Client: The target is the sulfate transporter/antisigma-factor antagonist STAS from Desulfocurvibacter africanus: MGNCEKVDDRLVLSGEFTIEHAADLKAFLAEAAAAGGPGLVDLTQVTRAGISLFQLLISFATTMEASGFDVRFTGLNEYLTSLAETAGVRDALAPHIAEGG

The starting minibinder is: SKELRKEVEKTVKDAFSGGEDFPPLIKIKSSKKRITLTRDAPKPTKGMADVMIKELREHFKDKDVEVSGEVDKKKKKINIFIDFLGANN

Modelled complex:
């Protein structure tokens, strides 16, 4: 089960984010986009993901940057990185990945 | 059925195109018999299509649908098809 939480200046995602969870994640990100942020998405606690997670994150980042807000993803572990590579979305994510943390 | 088609369409729009809240990264076209998801990819591979197919098959494994896909290297697109098995005999 996936959970989405705004903590200070971060959007914290924890647990599972597959197609089953996409509607809830979309609604959460849409609220953040409407509020103008925050644009730091913490993925450290994501335990299982589908390509839908990355598609929604890319859509969110695109929307936020079109409105002038920077978006960064942090906490991409080997599991998420490998999935993004296999799915062919790593290049779309790369501009938003926070180096070092 | 009409209800299944609407359920599947909403699910894939939420998952792949942001529904009504985000500009679509994946174009979705719906018909009575088929939903088509089209993803632009400068260097499309079979693996990219297979990841999407696997996720959709797993999610819809108990539904009366069939998921397939194709890579169009010339147009730099990946097409994923969700076919409603009761809609066409």

Consultant: However plausible they seem, all structures and binding effects here are computed, not measured.

Client: With arginine in place of the binder's Glu55, is binding tighter or looser?

Consultant: Far looser, by prediction. Glu55, in helix 2, lies against target Ile19 and Gly50 and hydrogen-bonds to Ser52 and the Ile51 backbone. The arginine variant has no reliable placement. A long, positive side chain probably cannot substitute for a hydrogen-bond acceptor here.

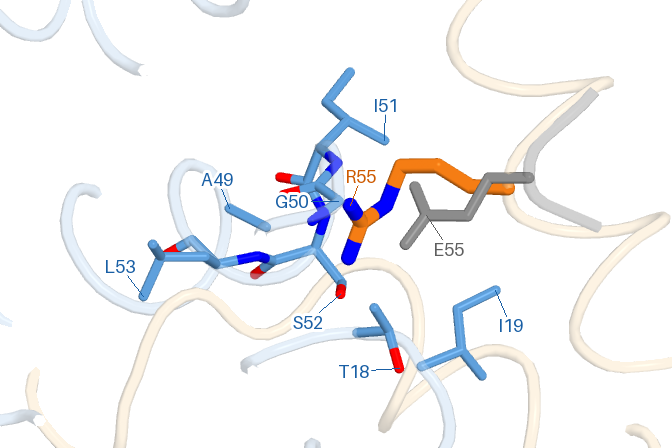
Arginine (orange) replacing Glu55 (gray), overlaid on the earlier pose, near target Ile19, Ile51 and Ser52 (blue). Dashes in these pictures mark polar contacts in a single prediction; the discussion ignores those that don't recur across predictions.

Client: Is tryptophan in place of Phe16 beneficial, detrimental or neutral?

Consultant: Neutral in the prediction, so the parent sequence, our best so far, stays. This helix 1 position keeps target Ile51 and Ser52 and trades Ile19 for Gln55. The larger ring seems merely to redistribute contact.

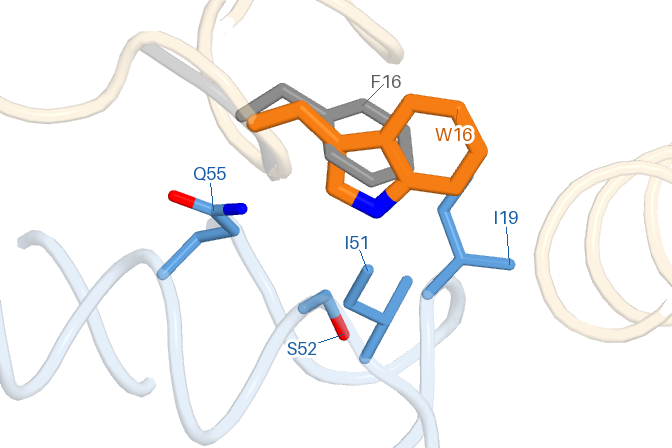
Tryptophan replacing Phe16, with target Ile19, Ile51, Ser52 and Gln55.

Client: Does glutamine in place of Met48 strengthen or weaken the complex?

Consultant: It is predicted to strengthen it, and joins the parent sequence. Both side chains, in helix 2, rest against target Ala87 and Gly88, so contacts don't explain the gain. An amide may suit the exposed backbone there.

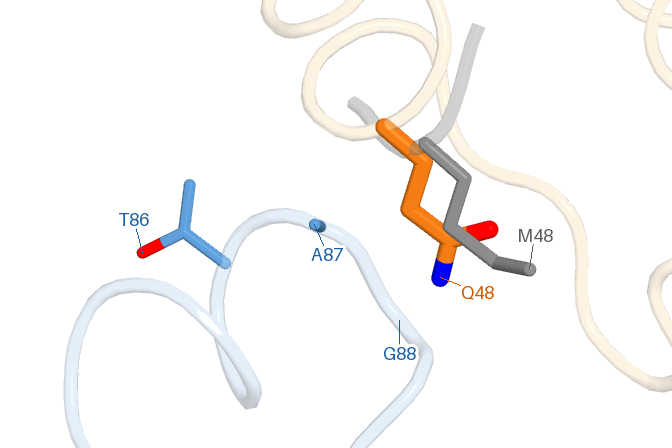
Glutamine replacing Met48, with target Thr86, Ala87 and Gly88.

Client: Should leucine in place of Phe16, with arginine in place of Pro23, increase affinity?

Consultant: No difference is expected, and neither is kept. Leu16 retains target Ser52 but loses Ile19 and Ile51. In the binder's loop, Pro23 only grazed the target, whereas Arg23 makes backbone hydrogen bonds with its Ser59 and Thr63. Loss and gain may cancel.

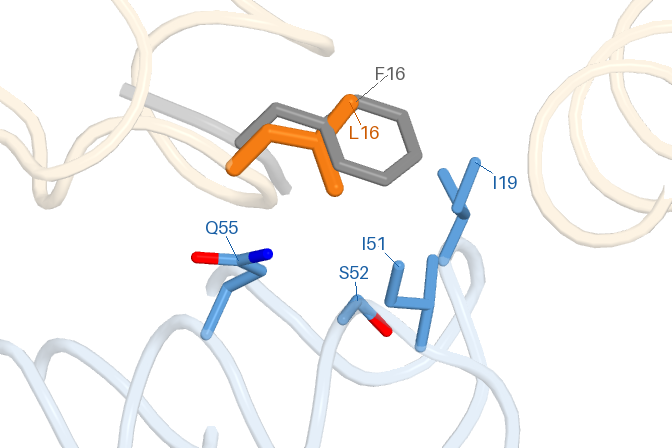
Leucine replacing Phe16, with target Ile19, Ile51, Ser52 and Gln55.

Client: What does threonine in place of Ser68 do to the complex's strength?

Consultant: Nothing notable is predicted, and serine stays. Neither residue, on strand 3, makes lasting contact with the target.

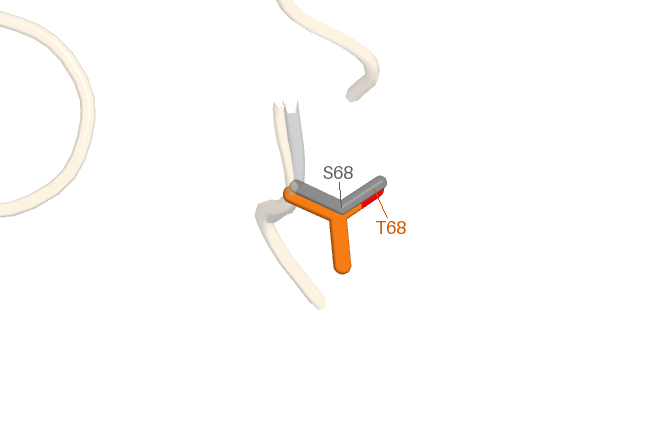
Threonine replacing Ser68, with no target residue close enough to show.

Client: With aspartate in place of Glu55, is the binder less sticky?

Consultant: It is modelled as equally sticky, and glutamate stays. In this parent sequence, Glu55 hydrogen-bonds to the backbones of target Ile19 and Ile51. The shorter aspartate keeps only the Ile51 bond, suggesting that one well-placed carboxylate interaction can suffice.

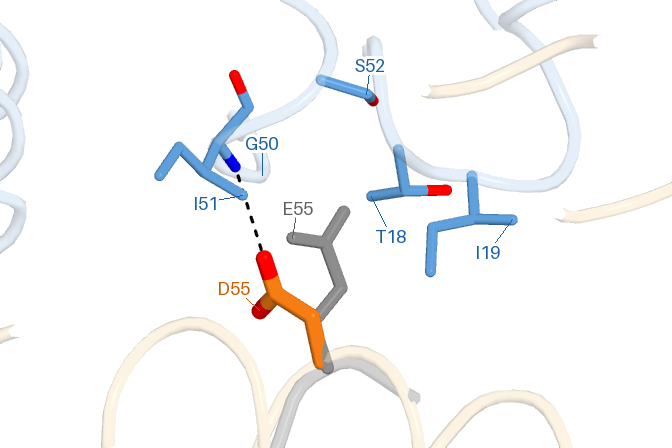
Aspartate replacing Glu55, with target Ile19, Gly50 and Ile51.

Client: Does leucine in place of Arg39 tighten or loosen binding?

Consultant: It loosens predicted binding and is dropped. From strand 2, arginine hydrogen-bonds to the backbone of target Ala87 and Gly88. Leucine has no side-chain donor and only brushes Gln55, which probably accounts for the loss.

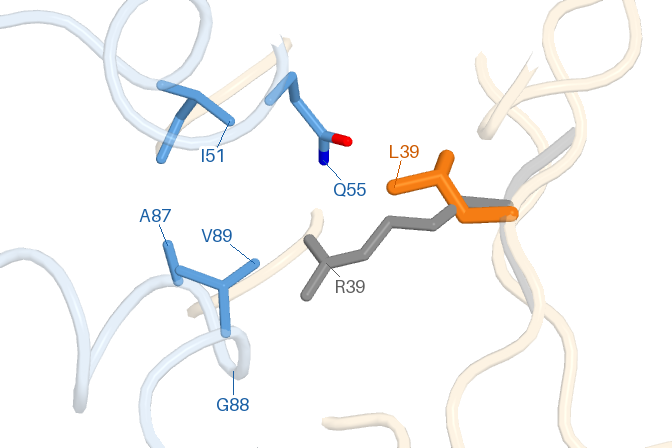
Leucine replacing Arg39, with target Gln55, Ala87 and Gly88.

Client: Which label fits threonine in place of Phe16: beneficial, detrimental or neutral?

Consultant: Detrimental, as computed, so phenylalanine stays. Threonine gives up target Ile19, Ile51 and Ser52 and scarcely reaches Gln55. Binder Asp14 also loses its salt bridge to target Lys26. Since tryptophan is tolerated, this position seems to need hydrophobic bulk.

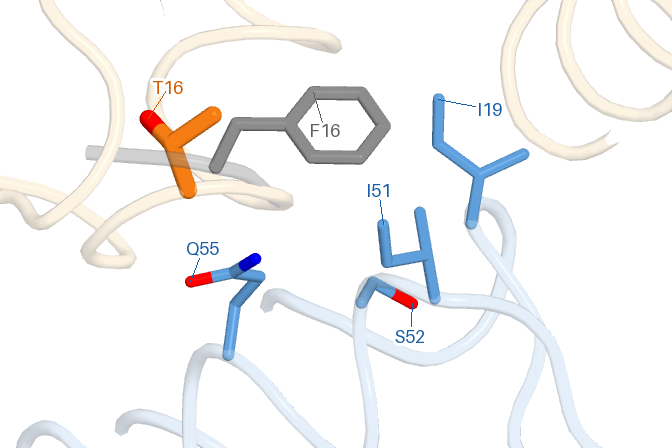
Threonine replacing Phe16, with target Ile19, Ile51, Ser52 and Gln55.

Client: Does asparagine in place of Asp14 strengthen or weaken the complex?

Consultant: Neither, by prediction, and it isn't kept. This helix 1 residue still touches target Ala23, and its salt bridge to Lys26 becomes a hydrogen bond. A neutral polar partner appears adequate.

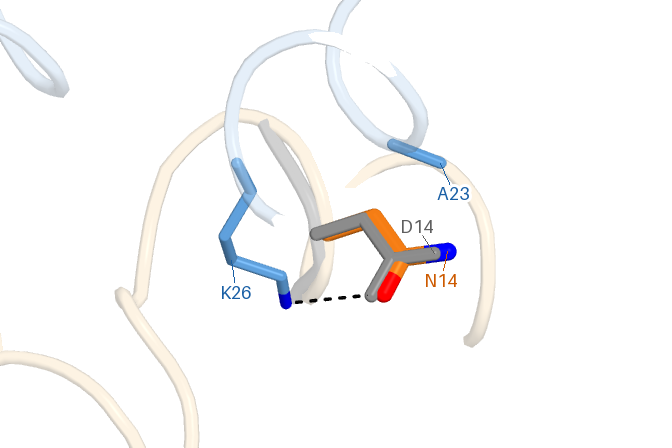
Asparagine replacing Asp14, with target Ala23 and Lys26.

Client: Is isoleucine in place of Pro23 expected to raise affinity?

Consultant: Yes, an increase is expected, and it enters the parent sequence. Where proline hardly met the target, isoleucine makes backbone hydrogen bonds with Ser59 and Thr63 and nestles against Thr62 and Thr63. Replacing proline frees a backbone NH. Arg23 made those bonds too, so the branched side chain may add something, though that round also altered Phe16.

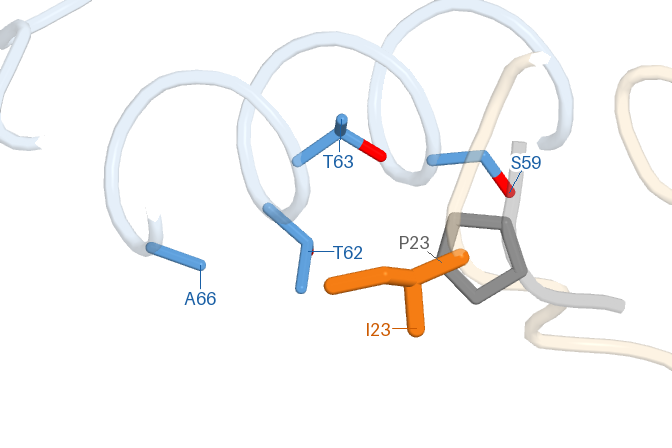
Isoleucine replacing Pro23, with target Ser59, Thr62 and Thr63.

Client: What do isoleucine in place of Leu56 and tyrosine in place of Phe60 do together?

Consultant: They strengthen the modelled complex, and both carry forward. In helix 2, Leu56 leaned on target Ile19 and Phe60 had no lasting target contact. Both replacements only skim Ile19, which now meets binder Thr11 and loses binder Phe16. These shifts don't explain the gain, and neither change can be credited alone.

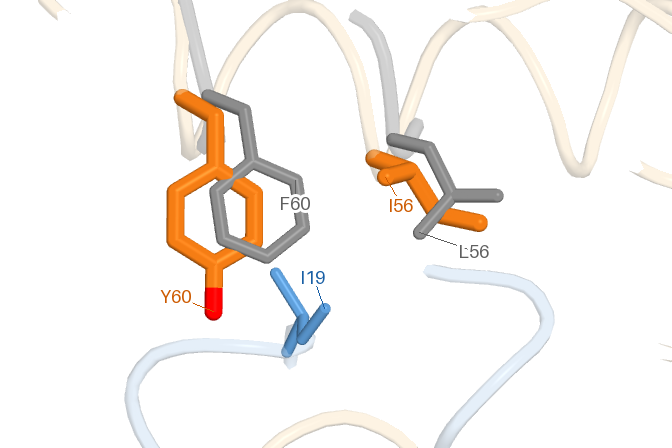
Isoleucine replacing Leu56 and tyrosine replacing Phe60, with target Ile19.

Client: With leucine in place of Gln48 and valine in place of Glu55, is the binder less sticky?

Consultant: Yes, far less in the prediction, so both are dropped. Leu48 keeps target Ala87 and Gly88. Val55 still touches target Ile19 but forfeits the hydrogen bonds to Ile19, Ile51 and Ser52. That is the likelier cause, although this round cannot separate the changes.

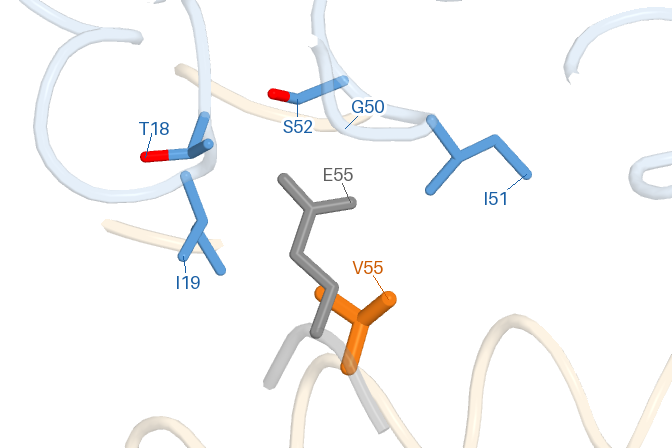
Valine replacing Glu55, with target Ile19, Gly50, Ile51 and Ser52.

Client: Is binding tighter or looser with serine in place of Phe22?

Consultant: Looser, as modelled, and it is discarded. From the loop, phenylalanine fits among target Lys26, Leu29, Ala30, Leu56, Ser59, Phe60 and Thr63. Serine only grazes Gln55 and Ser59, presumably being too small and polar for that largely hydrophobic pocket.

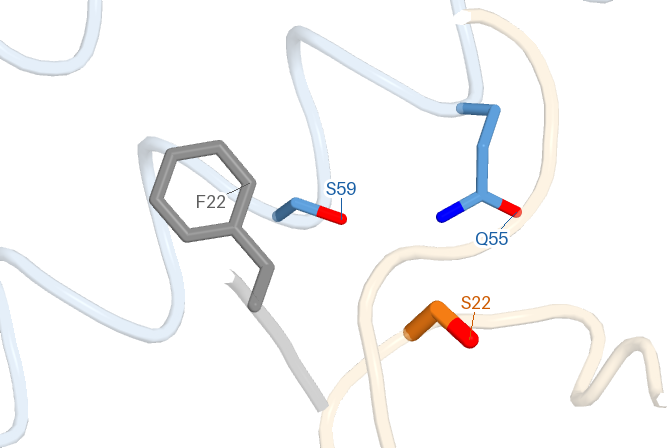
Serine replacing Phe22, the old binder overlaid on the new pose, with target Gln55 and Ser59.

Client: Would you call tyrosine in place of His59 beneficial, detrimental or neutral?

Consultant: Neutral, by prediction, so histidine remains. Either ring, in helix 2, lies against target Ile19 and Glu20, apparently doing the same job.

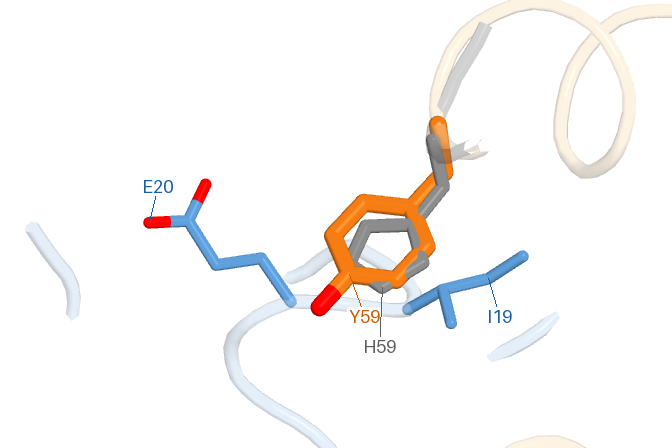
Tyrosine replacing His59, with target Ile19 and Glu20.

Client: Does proline in place of Phe22 strengthen or weaken the complex?

Consultant: It weakens the computed complex and isn't kept. Proline contacts target Gln55 instead of the pocket, and binder Asp14 loses its bridge to target Lys26. Like serine, it seems unable to fill the ring's space.

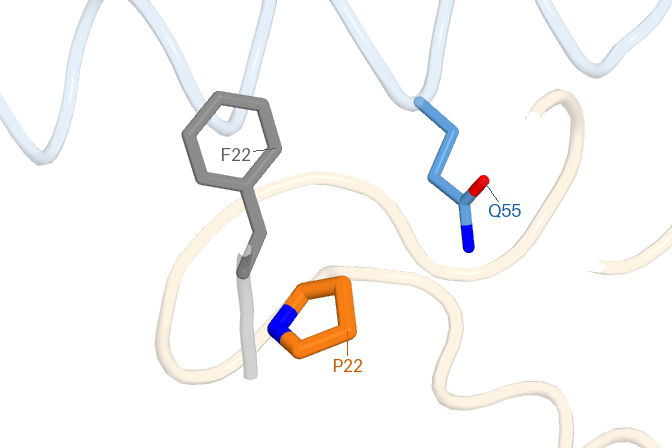
Proline replacing Phe22, the old binder overlaid on the new pose, with target Gln55.

Client: Should tyrosine in place of His59, plus threonine in place of Ser68, increase affinity?

Consultant: No difference is expected, so the parent sequence stands. Tyr59 keeps target Ile19 and Glu20, and Thr68 stays clear of the interface, just as when each is tried alone.

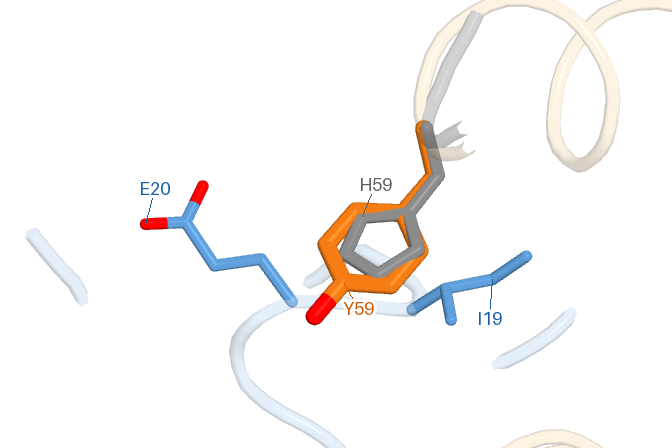
Tyrosine replacing His59, with target Ile19 and Glu20.

Client: What does valine in place of Ile80 do to the complex?

Consultant: Nothing notable in the prediction, and isoleucine stays. This change trims a methyl group from a strand 4 residue that has no lasting target contact either way.

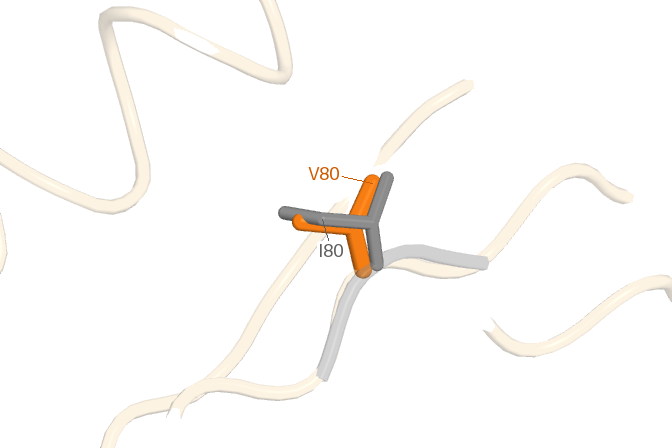
Valine replacing Ile80, with no target residue close enough to show.

Client: Which design is best overall?

Consultant: The one carrying Ile23, Gln48, Ile56 and Tyr60. It is predicted to bind far better than the start, with a confidently modelled interface.

Its sequence is: SKELRKEVEKTVKDAFSGGEDFIPLIKIKSSKKRITLTRDAPKPTKGQADVMIKEIREHYKDKDVEVSGEVDKKKKKINIFIDFLGANN

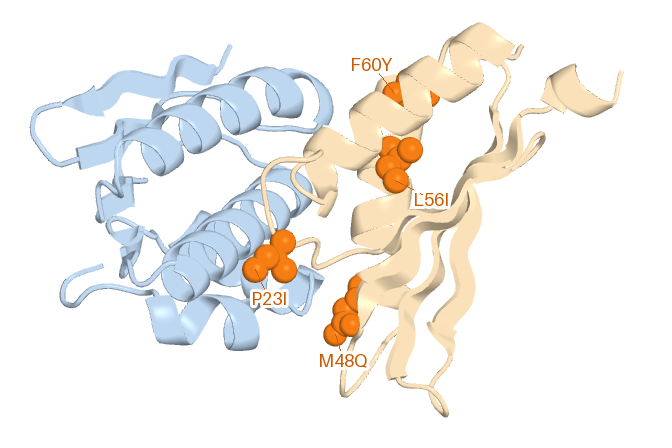
The final complex, target pale blue and binder pale orange, with side chains that differ from the start as orange spheres.

Client: What does this target want from a binder?

Consultant: The predictions favor a carboxylate at binder position 55, facing the target's Ile51 backbone, and phenylalanine at 22, filling the pocket around target Leu29, Leu56 and Phe60. They favor a bulky hydrophobe at 16, near target Ser52 and Gln55, and isoleucine at 23, with backbone bonds to target Ser59 and Thr63. Beside target Ala87 and Gly88, they prefer arginine at 39 and glutamine at 48. Ile56 and Tyr60 are supported only as a pair, while 14 and 59 tolerate similar side chains.

They argue against arginine, and probably valine, at 55, small residues at 16 or 22, and leucine at 39. This target appears to want its hydrophobic pocket filled and its exposed backbone given hydrogen-bonding partners.